# Substitutions in a minibinder against a DUF192 domain-containing protein

The binder covers a short helix and the neighbouring loops on the surface of its target, a DUF192 domain-containing protein from Thermodesulfobacteriota. This surface mixes tyrosine, leucine and proline side chains with charged groups and stretches of accessible backbone.

Target sequence: MVALARSAGGAGGQEVSEHGNPWVRVTVGKVAVQAEAVRTPERLYLGLSYRSELPEGRGMLFFMPAKQMQTFCMRGMRFPLDLIWISDGRVAGITPNVPPTFPGNLPSPASVTHVLEVPGGFAHQYGIKAGDRVRWQ

Starting sequence of the 66-residue minibinder: GMGVMTVSQLISMVRMLRKKVRKGEFTKDDEIVLKELLDQYKDSEDGDEKALYELVKEVLEEYDAQ

Predicted starting complex, target first:
């Protein structure tokens, strides 16, 4: 059974977000997240910066240009995030509950293909851990 | 978001955004990216970083002129 994380608005029939990013439904272990997909350099750079909130059940799925070690940051963030590092369809690691004011670099624990950003505390709340399967559609 | 991009990678990104300006595909979020880069590199002493800064300025000016 896939437990659905709560989501706020925007899902019914819309193909792209208010920011022009395609929607994807991401399943992490037993939990589904409605995520904005970002793939171009400028969208990977911007991420969720300057957004006022990230509602429960929402996230952003970063499609990395190559499978490699990645460095993320909280530049321009206004709320805490969990960073879920993904390698070939599985959680490679989690950097949990990063405060929006964190000034430094956030390195991946391994080479990754994708990164999922979700509200801070998500992984603890839903028991997400390294090795969990990740899919999206 | 993605935290480490080389100056060369940033220049390539800004050139791509210039193409979006010229095609009428430039968005509010694209403008935010350029303004962030403008602020980040405005006082740089490095030659490559200065080139990036000047390119960002040029693209924003081109957008504002439309």
């Amino acid at each position: 059974m896939v437990a659905l994380a709560r989501s706020a608005g925007g899902a019914g029939g819309q193909e792209v977000s208010e920011h022009g990013n395609p929607w994807v439904r991401v399943t992490v272990g037993k939990v589904a997240v409605q995520a904005e997909a970002v793939r171009t350099p400028e969208r990977l750079y911007l991420g969720l910066s300057y957004r006022s909130e990230l509602p429960e059940g929402r996230g952003m799925l970063f499609f990395m240009p190559a499978k490699q070690m990645q460095t993320f940051c909280m530049r321009g963030m206004r709320f805490p995030l969990d960073l879920i590092w993904i390698s070939d369809g599985r959680v490679a690691g989690i950097t949990p509950n990063v405060p929006p004011t964190f000034p430094g670099n956030l390195p991946s624990p391994a080479s990754v293909t994708h990164v999922l950003e979700v509200p801070g505390g998500f992984a603890h709340q839903y028991g997400i851990k390294a090795g969990d399967r990740v899919r999206w559609q | 978001g993605m935290g480490v991009m080389t100056v060369s990678q940033l220049i390539s990104m800004v050139r791509m955004l210039r193409k979006k300006v010229r095609k009428g595909e430039f968005t509010k979020d694209d403008e935010i990216v350029l303004k962030e880069l403008l602020d980040q590199y405005k006082d740089s002493e490095d030659g490559d970083e200065k080139a990036l800064y000047e390119l960002v300025k040029e693209v924003l000016e081109e957008y504002d002129a439309q």

At the start, the binder's N-terminal loop forms backbone hydrogen bonds with target Leu44, Thr71 and Cys73. Its first helix lies against target Pro41, Glu42 and Tyr45, and its second meets target His19, Arg43, Tyr45, Leu46, Tyr50 and Arg75.

All structures and outcomes here are computed rather than measured, with the effect of each substitution inferred from a predicted complex. Each step modifies the parent, the best design up to that point, and is compared with it. Substitutions are carried forward only where stated.

## Step 1: M13I and K20R

In the binder's first helix, Met13 rests against target Pro41, Glu42 and Tyr45, while Lys20 forms a salt bridge with target Glu42 close to the like-charged Arg43. With M13I and K20R, predicted binding is stronger, and this design becomes the parent.

Ile13 keeps the Pro41 and Glu42 contacts but leaves Tyr45, and Arg20 preserves the salt bridge. Binder Met5 gains packing against target Pro41 and Leu44, as does binder Asp29 against target His19. The added packing may explain the gain, but neither substitution can be credited alone.

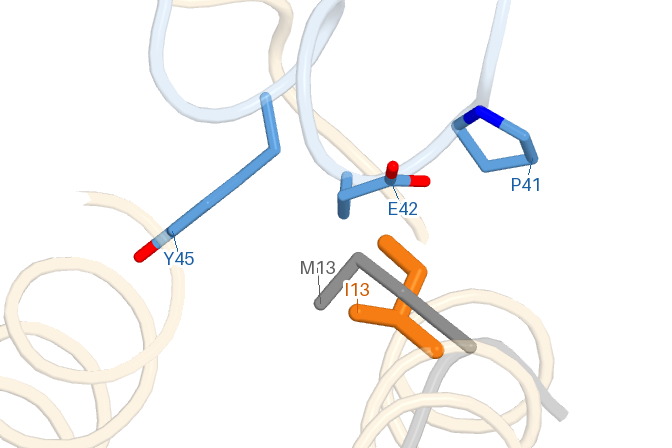
M13I is shown with the old side chain in gray, the new one in orange, and target Pro41, Glu42 and Tyr45 in blue. Throughout, dashed lines are the polar contacts of just the one model drawn; only those that persist from model to model count as bonds in the text.

## Step 2: D29N

Binder Asp29, in the second helix, hydrogen-bonds to target His19 and lies against both His19 and Leu46. Its replacement by the neutral amide makes predicted binding much weaker.

Asn29 still touches Leu46 but bonds to the backbone of His19, and binder Thr27 loses its hydrogen bond to target Arg43. Because the two side chains are similar in size, the lost charge or altered hydrogen bonding is the likely cause.

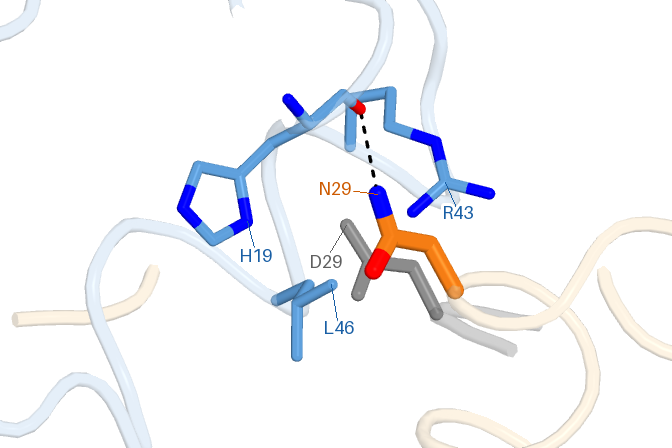
D29N is shown with target His19, Arg43 and Leu46.

## Step 3: G1V and E36W

In the parent, the backbone of binder Gly1 hydrogen-bonds to target Leu48 and Glu117. Binder Glu36, in the second helix, sits against target Tyr45, Tyr50 and Arg75, with a hydrogen bond to Tyr50 and a salt bridge to Arg75. Together, G1V and E36W give much weaker predicted binding.

Val1 touches target Leu46, Gly47, Cys73 and Arg75, and the backbone bond of binder Met2 moves from target Cys73 to Leu44. Trp36 retains the packing and the Tyr50 bond but cannot form a salt bridge. Either the rearranged loop or the missing charge could be responsible.

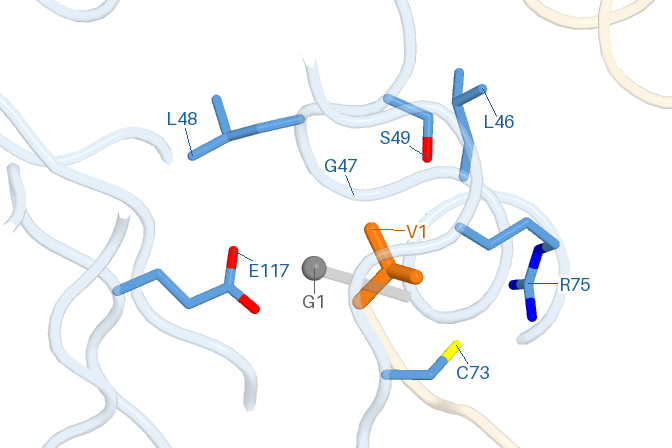
G1V is shown with target Leu46, Gly47, Leu48, Ser49, Cys73, Arg75 and Glu117.

## Step 4: E36Y

Tyrosine replaces binder Glu36, the partner of target Tyr45, Tyr50 and Arg75. Predicted binding is weaker than for the parent.

Tyr36 lies against Tyr45 and Arg75, but the Tyr50 contacts and the salt bridge are gone, and the binder's N-terminal loop again shifts its backbone pairing. The ring apparently does not make up for the carboxylate's polar interactions.

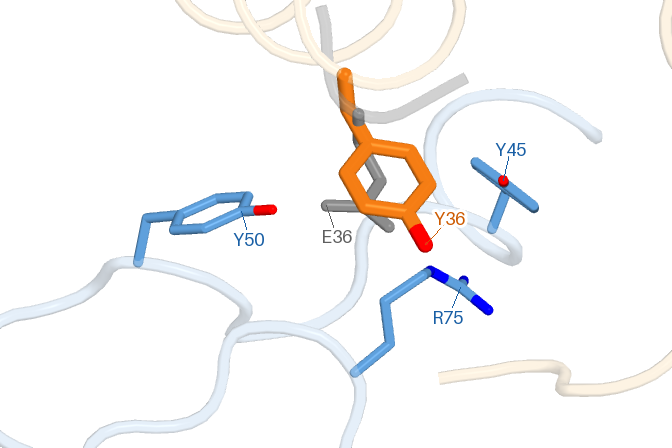
E36Y is shown with target Tyr45, Tyr50 and Arg75.

## Step 5: D30N

Binder Asp30, in the second helix, forms a salt bridge with target Arg43 while lying near the like-charged target Glu42. With asparagine here, the design is predicted to bind more weakly.

Asn30 only grazes Glu42, and the salt bridge disappears along with the bond from binder Thr27 to Arg43. Attraction to Arg43 seems to outweigh any repulsion from Glu42.

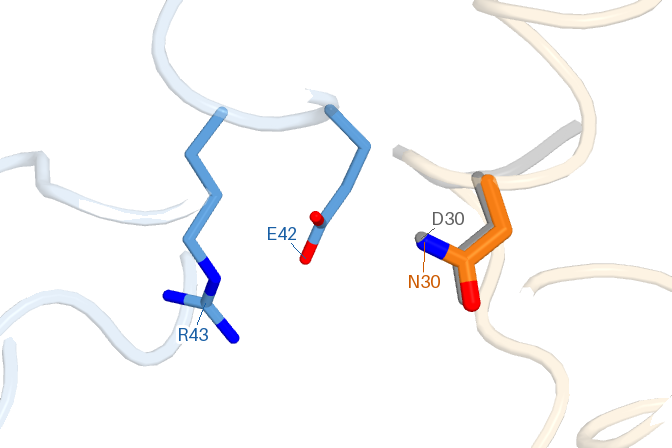
D30N is shown with target Glu42 and Arg43.

## Step 6: Q40M

Farther along the second helix, binder Gln40 hydrogen-bonds to target Tyr45 and touches Arg75. Methionine leaves predicted binding about the same, and the parent is retained.

Met40 keeps the Arg75 contact without the hydrogen bond, which suggests that this bond contributes little or that nonpolar contact can replace it.

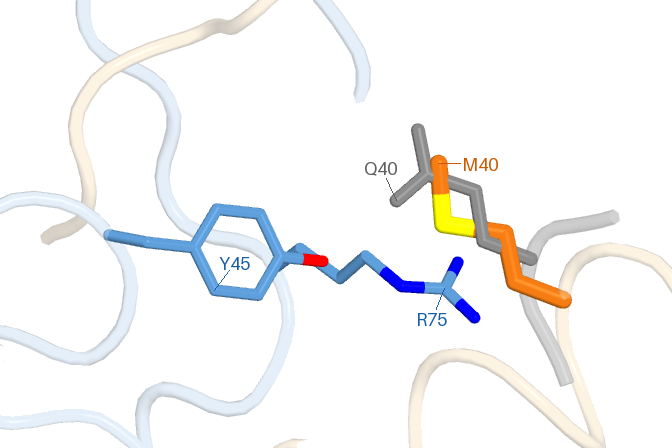
Q40M is shown with target Tyr45 and Arg75.

## Step 7: L17Q and E36R

Binder Leu17, in the first helix, makes only marginal contact with target Glu42, whereas binder Glu36 engages target Tyr45, Tyr50 and Arg75. Predicted binding becomes far weaker with L17Q and E36R.

Gln17 remains at the margin. Arg36 lies against both tyrosines and bonds to target Ser49 and the Tyr45 backbone, but no longer meets Arg75. The bond between binder Thr27 and target Arg43 is also lost. Charge reversal is a plausible cause, although a polar residue at position 17 could also disturb the binder's own packing.

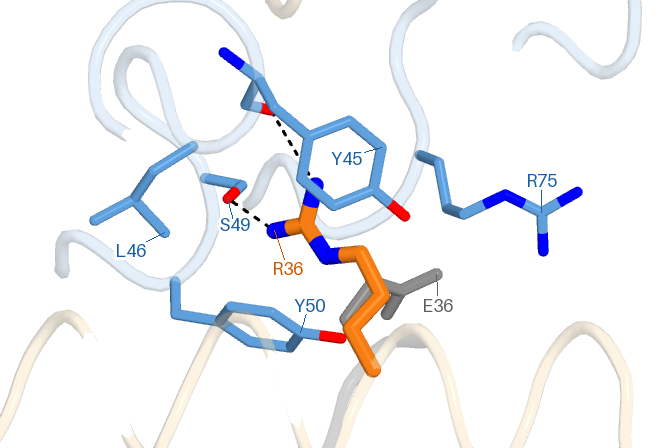
E36R is shown with target Tyr45, Leu46, Ser49, Tyr50 and Arg75.

## Step 8: E36F

Phenylalanine takes the place of binder Glu36, which bonds to target Tyr50 and pairs with Arg75. The result is weaker predicted binding.

Phe36 touches Tyr45, Tyr50 and Arg75, as glutamate does, but makes neither polar interaction. With no contact changes evident elsewhere, this suggests that packing alone is insufficient at this position.

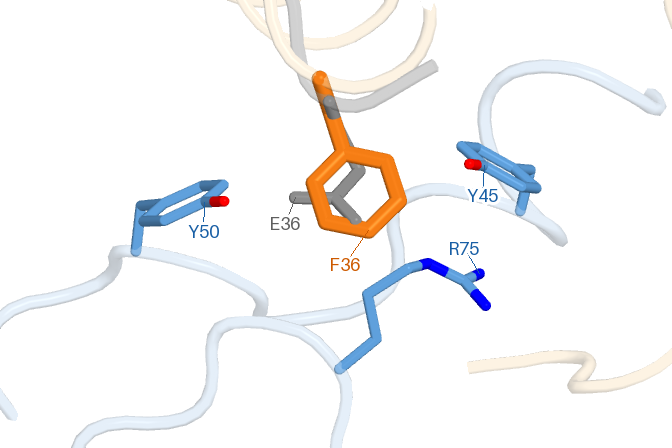
E36F is shown with target Tyr45, Tyr50 and Arg75.

## Step 9: R20Y

Binder Arg20 forms a salt bridge with target Glu42, near target Arg43. Substituting tyrosine weakens predicted binding sharply.

Tyr20 rests against target Arg6 instead, and the binder's N-terminal loop changes its backbone partners. The new contact probably cannot compensate for the lost ion pair.

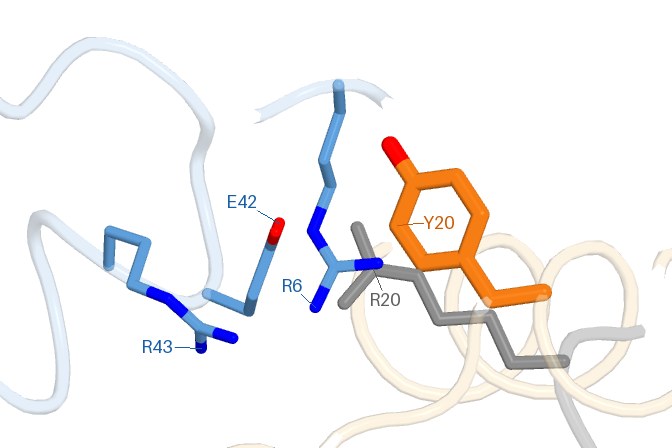
R20Y is shown with target Arg6, Glu42 and Arg43.

## Step 10: R20Q

Glutamine, which is polar but uncharged, replaces binder Arg20 opposite target Glu42. Predicted binding is much weaker.

Gln20 finds no lasting partner on the target, and the N-terminal loop shifts as in step 9. Similar losses with two quite different neutral residues point to a need for positive charge here, despite the nearby target Arg43.

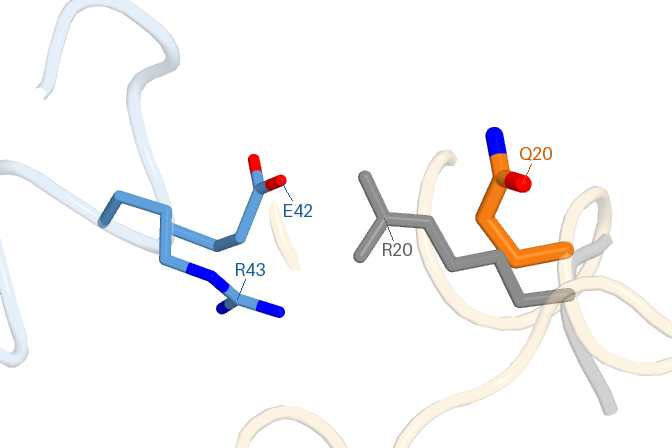
R20Q is shown with target Glu42 and Arg43.

## Step 11: E36D

This substitution shortens binder Glu36 by one methylene group where it meets target Tyr45, Tyr50 and Arg75. The design is predicted to bind more strongly and becomes the new parent.

Asp36 keeps the salt bridge, the Tyr50 hydrogen bond and the packing against both tyrosines. It adds a hydrogen bond to Tyr45 and another from its own backbone to Arg75. The shorter side chain appears to position the same charge better, and may lose less flexibility on binding.

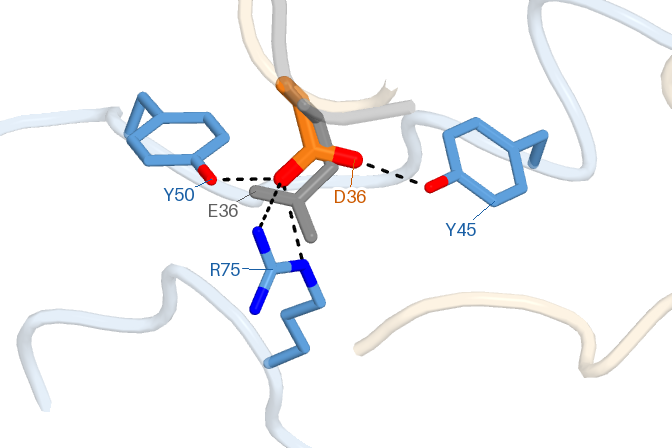
E36D is shown with target Tyr45, Tyr50 and Arg75.

## Step 12: D29E

Binder Asp29 bonds to target His19 and touches Leu46. Lengthening it to glutamate leaves predicted binding essentially unchanged, so the parent keeps aspartate.

Glu29 preserves these contacts and also forms a salt bridge with target Arg43, without evident benefit. Taken with step 2, this suggests that the carboxylate matters more than the length of the side chain.

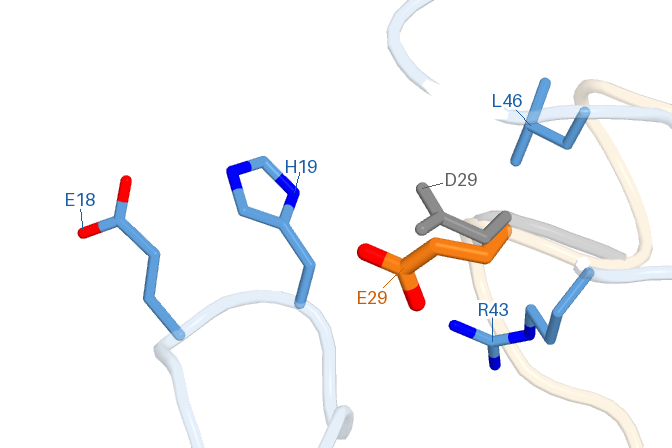
D29E is shown with target Glu18, His19, Arg43 and Leu46.

## Step 13: M2R and K35L

Binder Met2 lies against target Tyr45, Ser49, Cys73 and Arg75 and pairs with the Cys73 backbone. Binder Lys35, in the second helix, has no persistent target contact. With M2R and K35L, predicted binding is comparable to the parent's, and neither is kept.

Arg2 retains the backbone pairing and adds hydrogen bonds to Tyr45, Ser49 and the Arg75 backbone, while Leu35 stays out of the interface. Repulsion from Arg75 may offset the new bonds, though the effects of the two substitutions cannot be separated.

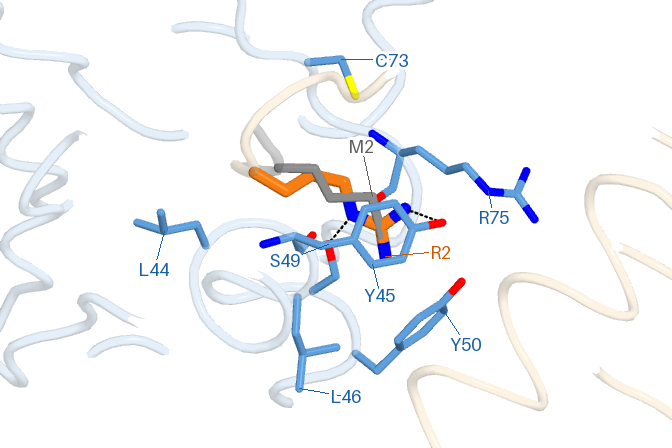
M2R is shown with target Leu44, Tyr45, Leu46, Ser49, Tyr50, Cys73 and Arg75.

## Step 14: V33W

Binder Val33, in the second helix, fits against target Tyr45 and Leu46. Tryptophan here gives far weaker predicted binding.

Trp33 touches both residues and reaches target Tyr50. However, binder Gly3 loses its backbone bond to target Leu44, and binder Met5 loses contact with target Pro41 and Leu44. The bulky ring probably changes how the binder sits on the target helix.

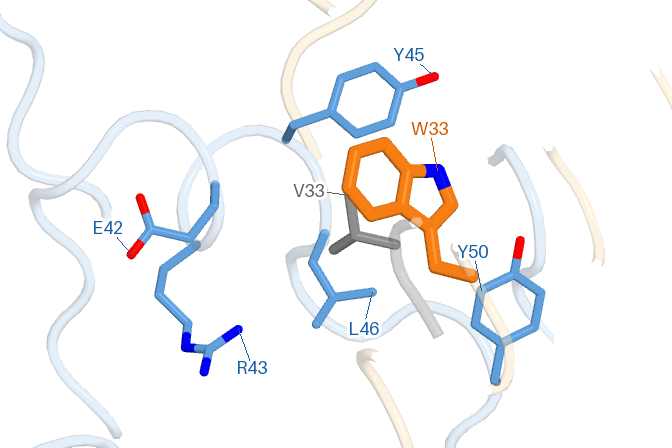
V33W is shown with target Glu42, Arg43, Tyr45, Leu46 and Tyr50.

## Step 15: D36Q

Binder Asp36 hydrogen-bonds to target Tyr45 and Tyr50 and pairs with Arg75. When glutamine replaces it, predicted binding weakens.

Gln36 touches all of these residues but keeps only the Tyr50 hydrogen bond, and the N-terminal loop shifts. The loss is consistent with a preference for negative charge beside Arg75.

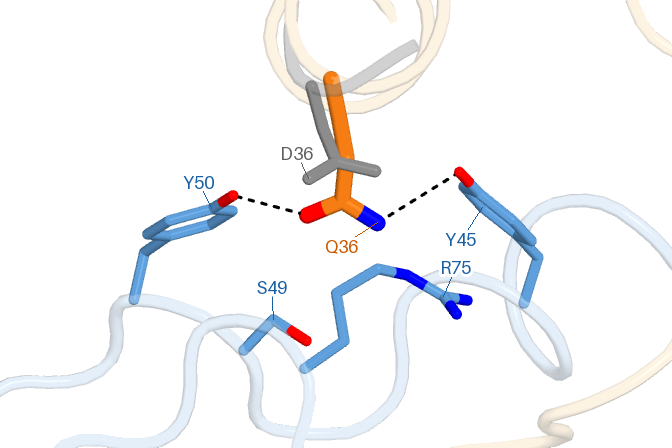
D36Q is shown with target Tyr45, Ser49, Tyr50 and Arg75.

## Step 16: D30A

Binder Asp30, paired with target Arg43 and close to Glu42, is trimmed to alanine. Binding is predicted to be weaker.

Ala30 makes no sustained contact with the target, and binder Thr27 again loses its bond to Arg43. As in step 5, the likely explanation is that the aspartate both attracts Arg43 and holds it within reach of Thr27.

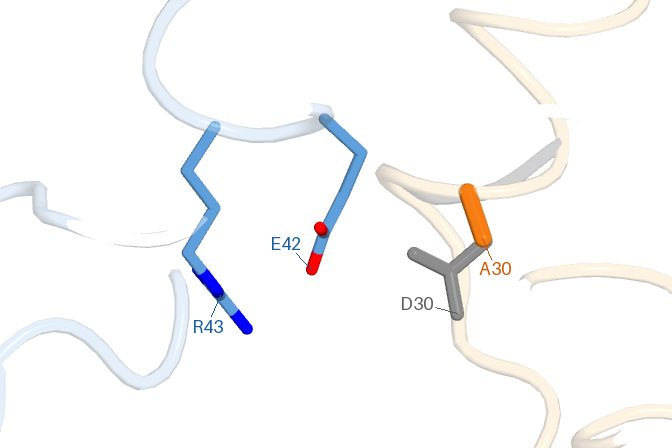
D30A is shown with target Glu42 and Arg43.

## Step 17: L10V and D36Y

Binder Leu10, in the first helix, rests on target Tyr45, and binder Asp36 links target Tyr45, Tyr50 and Arg75. The combination of L10V and D36Y makes predicted binding much weaker.

Val10 no longer makes consistent contact, and Tyr36 lies against target Leu46 and Ser49 instead. Binder Asp29 loses its bond to target His19, and binder Asp39 its salt bridge to target Arg75. Step 4 suggests that the tyrosine contributes to the loss, but the share due to L10V is unknown.

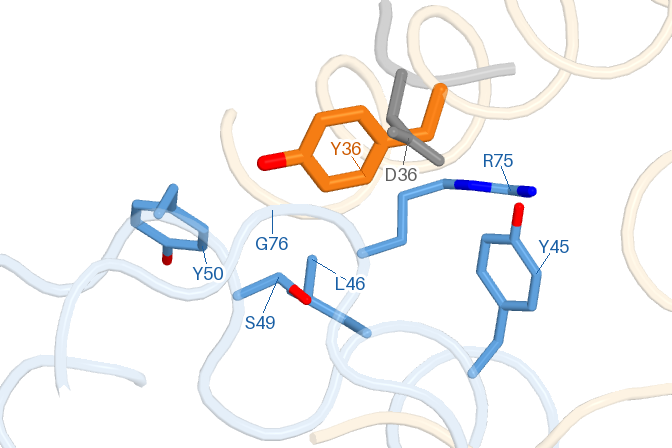
D36Y is shown with target Tyr45, Leu46, Ser49, Tyr50, Arg75 and Gly76.

## The design with M13I, K20R and E36D

The best design is that of step 11, which carries M13I, K20R and E36D. Its predicted binding is much stronger than that of the starting design, and its interface is modelled with confidence.

Final sequence: GMGVMTVSQLISIVRMLRKRVRKGEFTKDDEIVLKDLLDQYKDSEDGDEKALYELVKEVLEEYDAQ

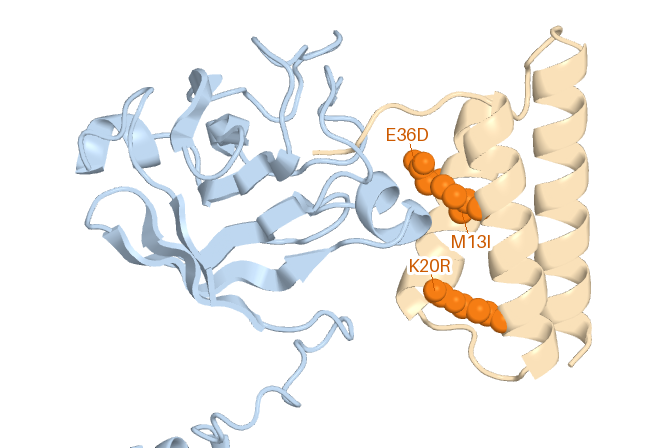
The final complex is shown with the target in pale blue, the binder in pale orange, and the side chains changed by M13I, K20R and E36D as orange spheres.

## What the target wants from a binder

The predictions favor complementary charges around a compact nonpolar patch. At binder position 36 they favor an acid, aspartate above glutamate, to engage target Tyr45, Tyr50 and Arg75. They also favor a positive side chain at position 20 opposite target Glu42, aspartate at 30 opposite target Arg43, and either acid at 29 beside target His19.

Binder Met5, Leu10, Ile13, Val33 and Leu37 cover the target helix around Pro41, Tyr45 and Leu46, while the N-terminal loop pairs with the target backbone. Of these nonpolar residues, only Val33 is varied alone, and the small side chain is strongly preferred to tryptophan. Position 40 tolerates methionine, and M2R and K35L are tolerated together.

The predictions disfavor removing the charge at binder positions 20, 29, 30 or 36, trading a salt bridge for aromatic packing, and crowding position 33 with a large ring.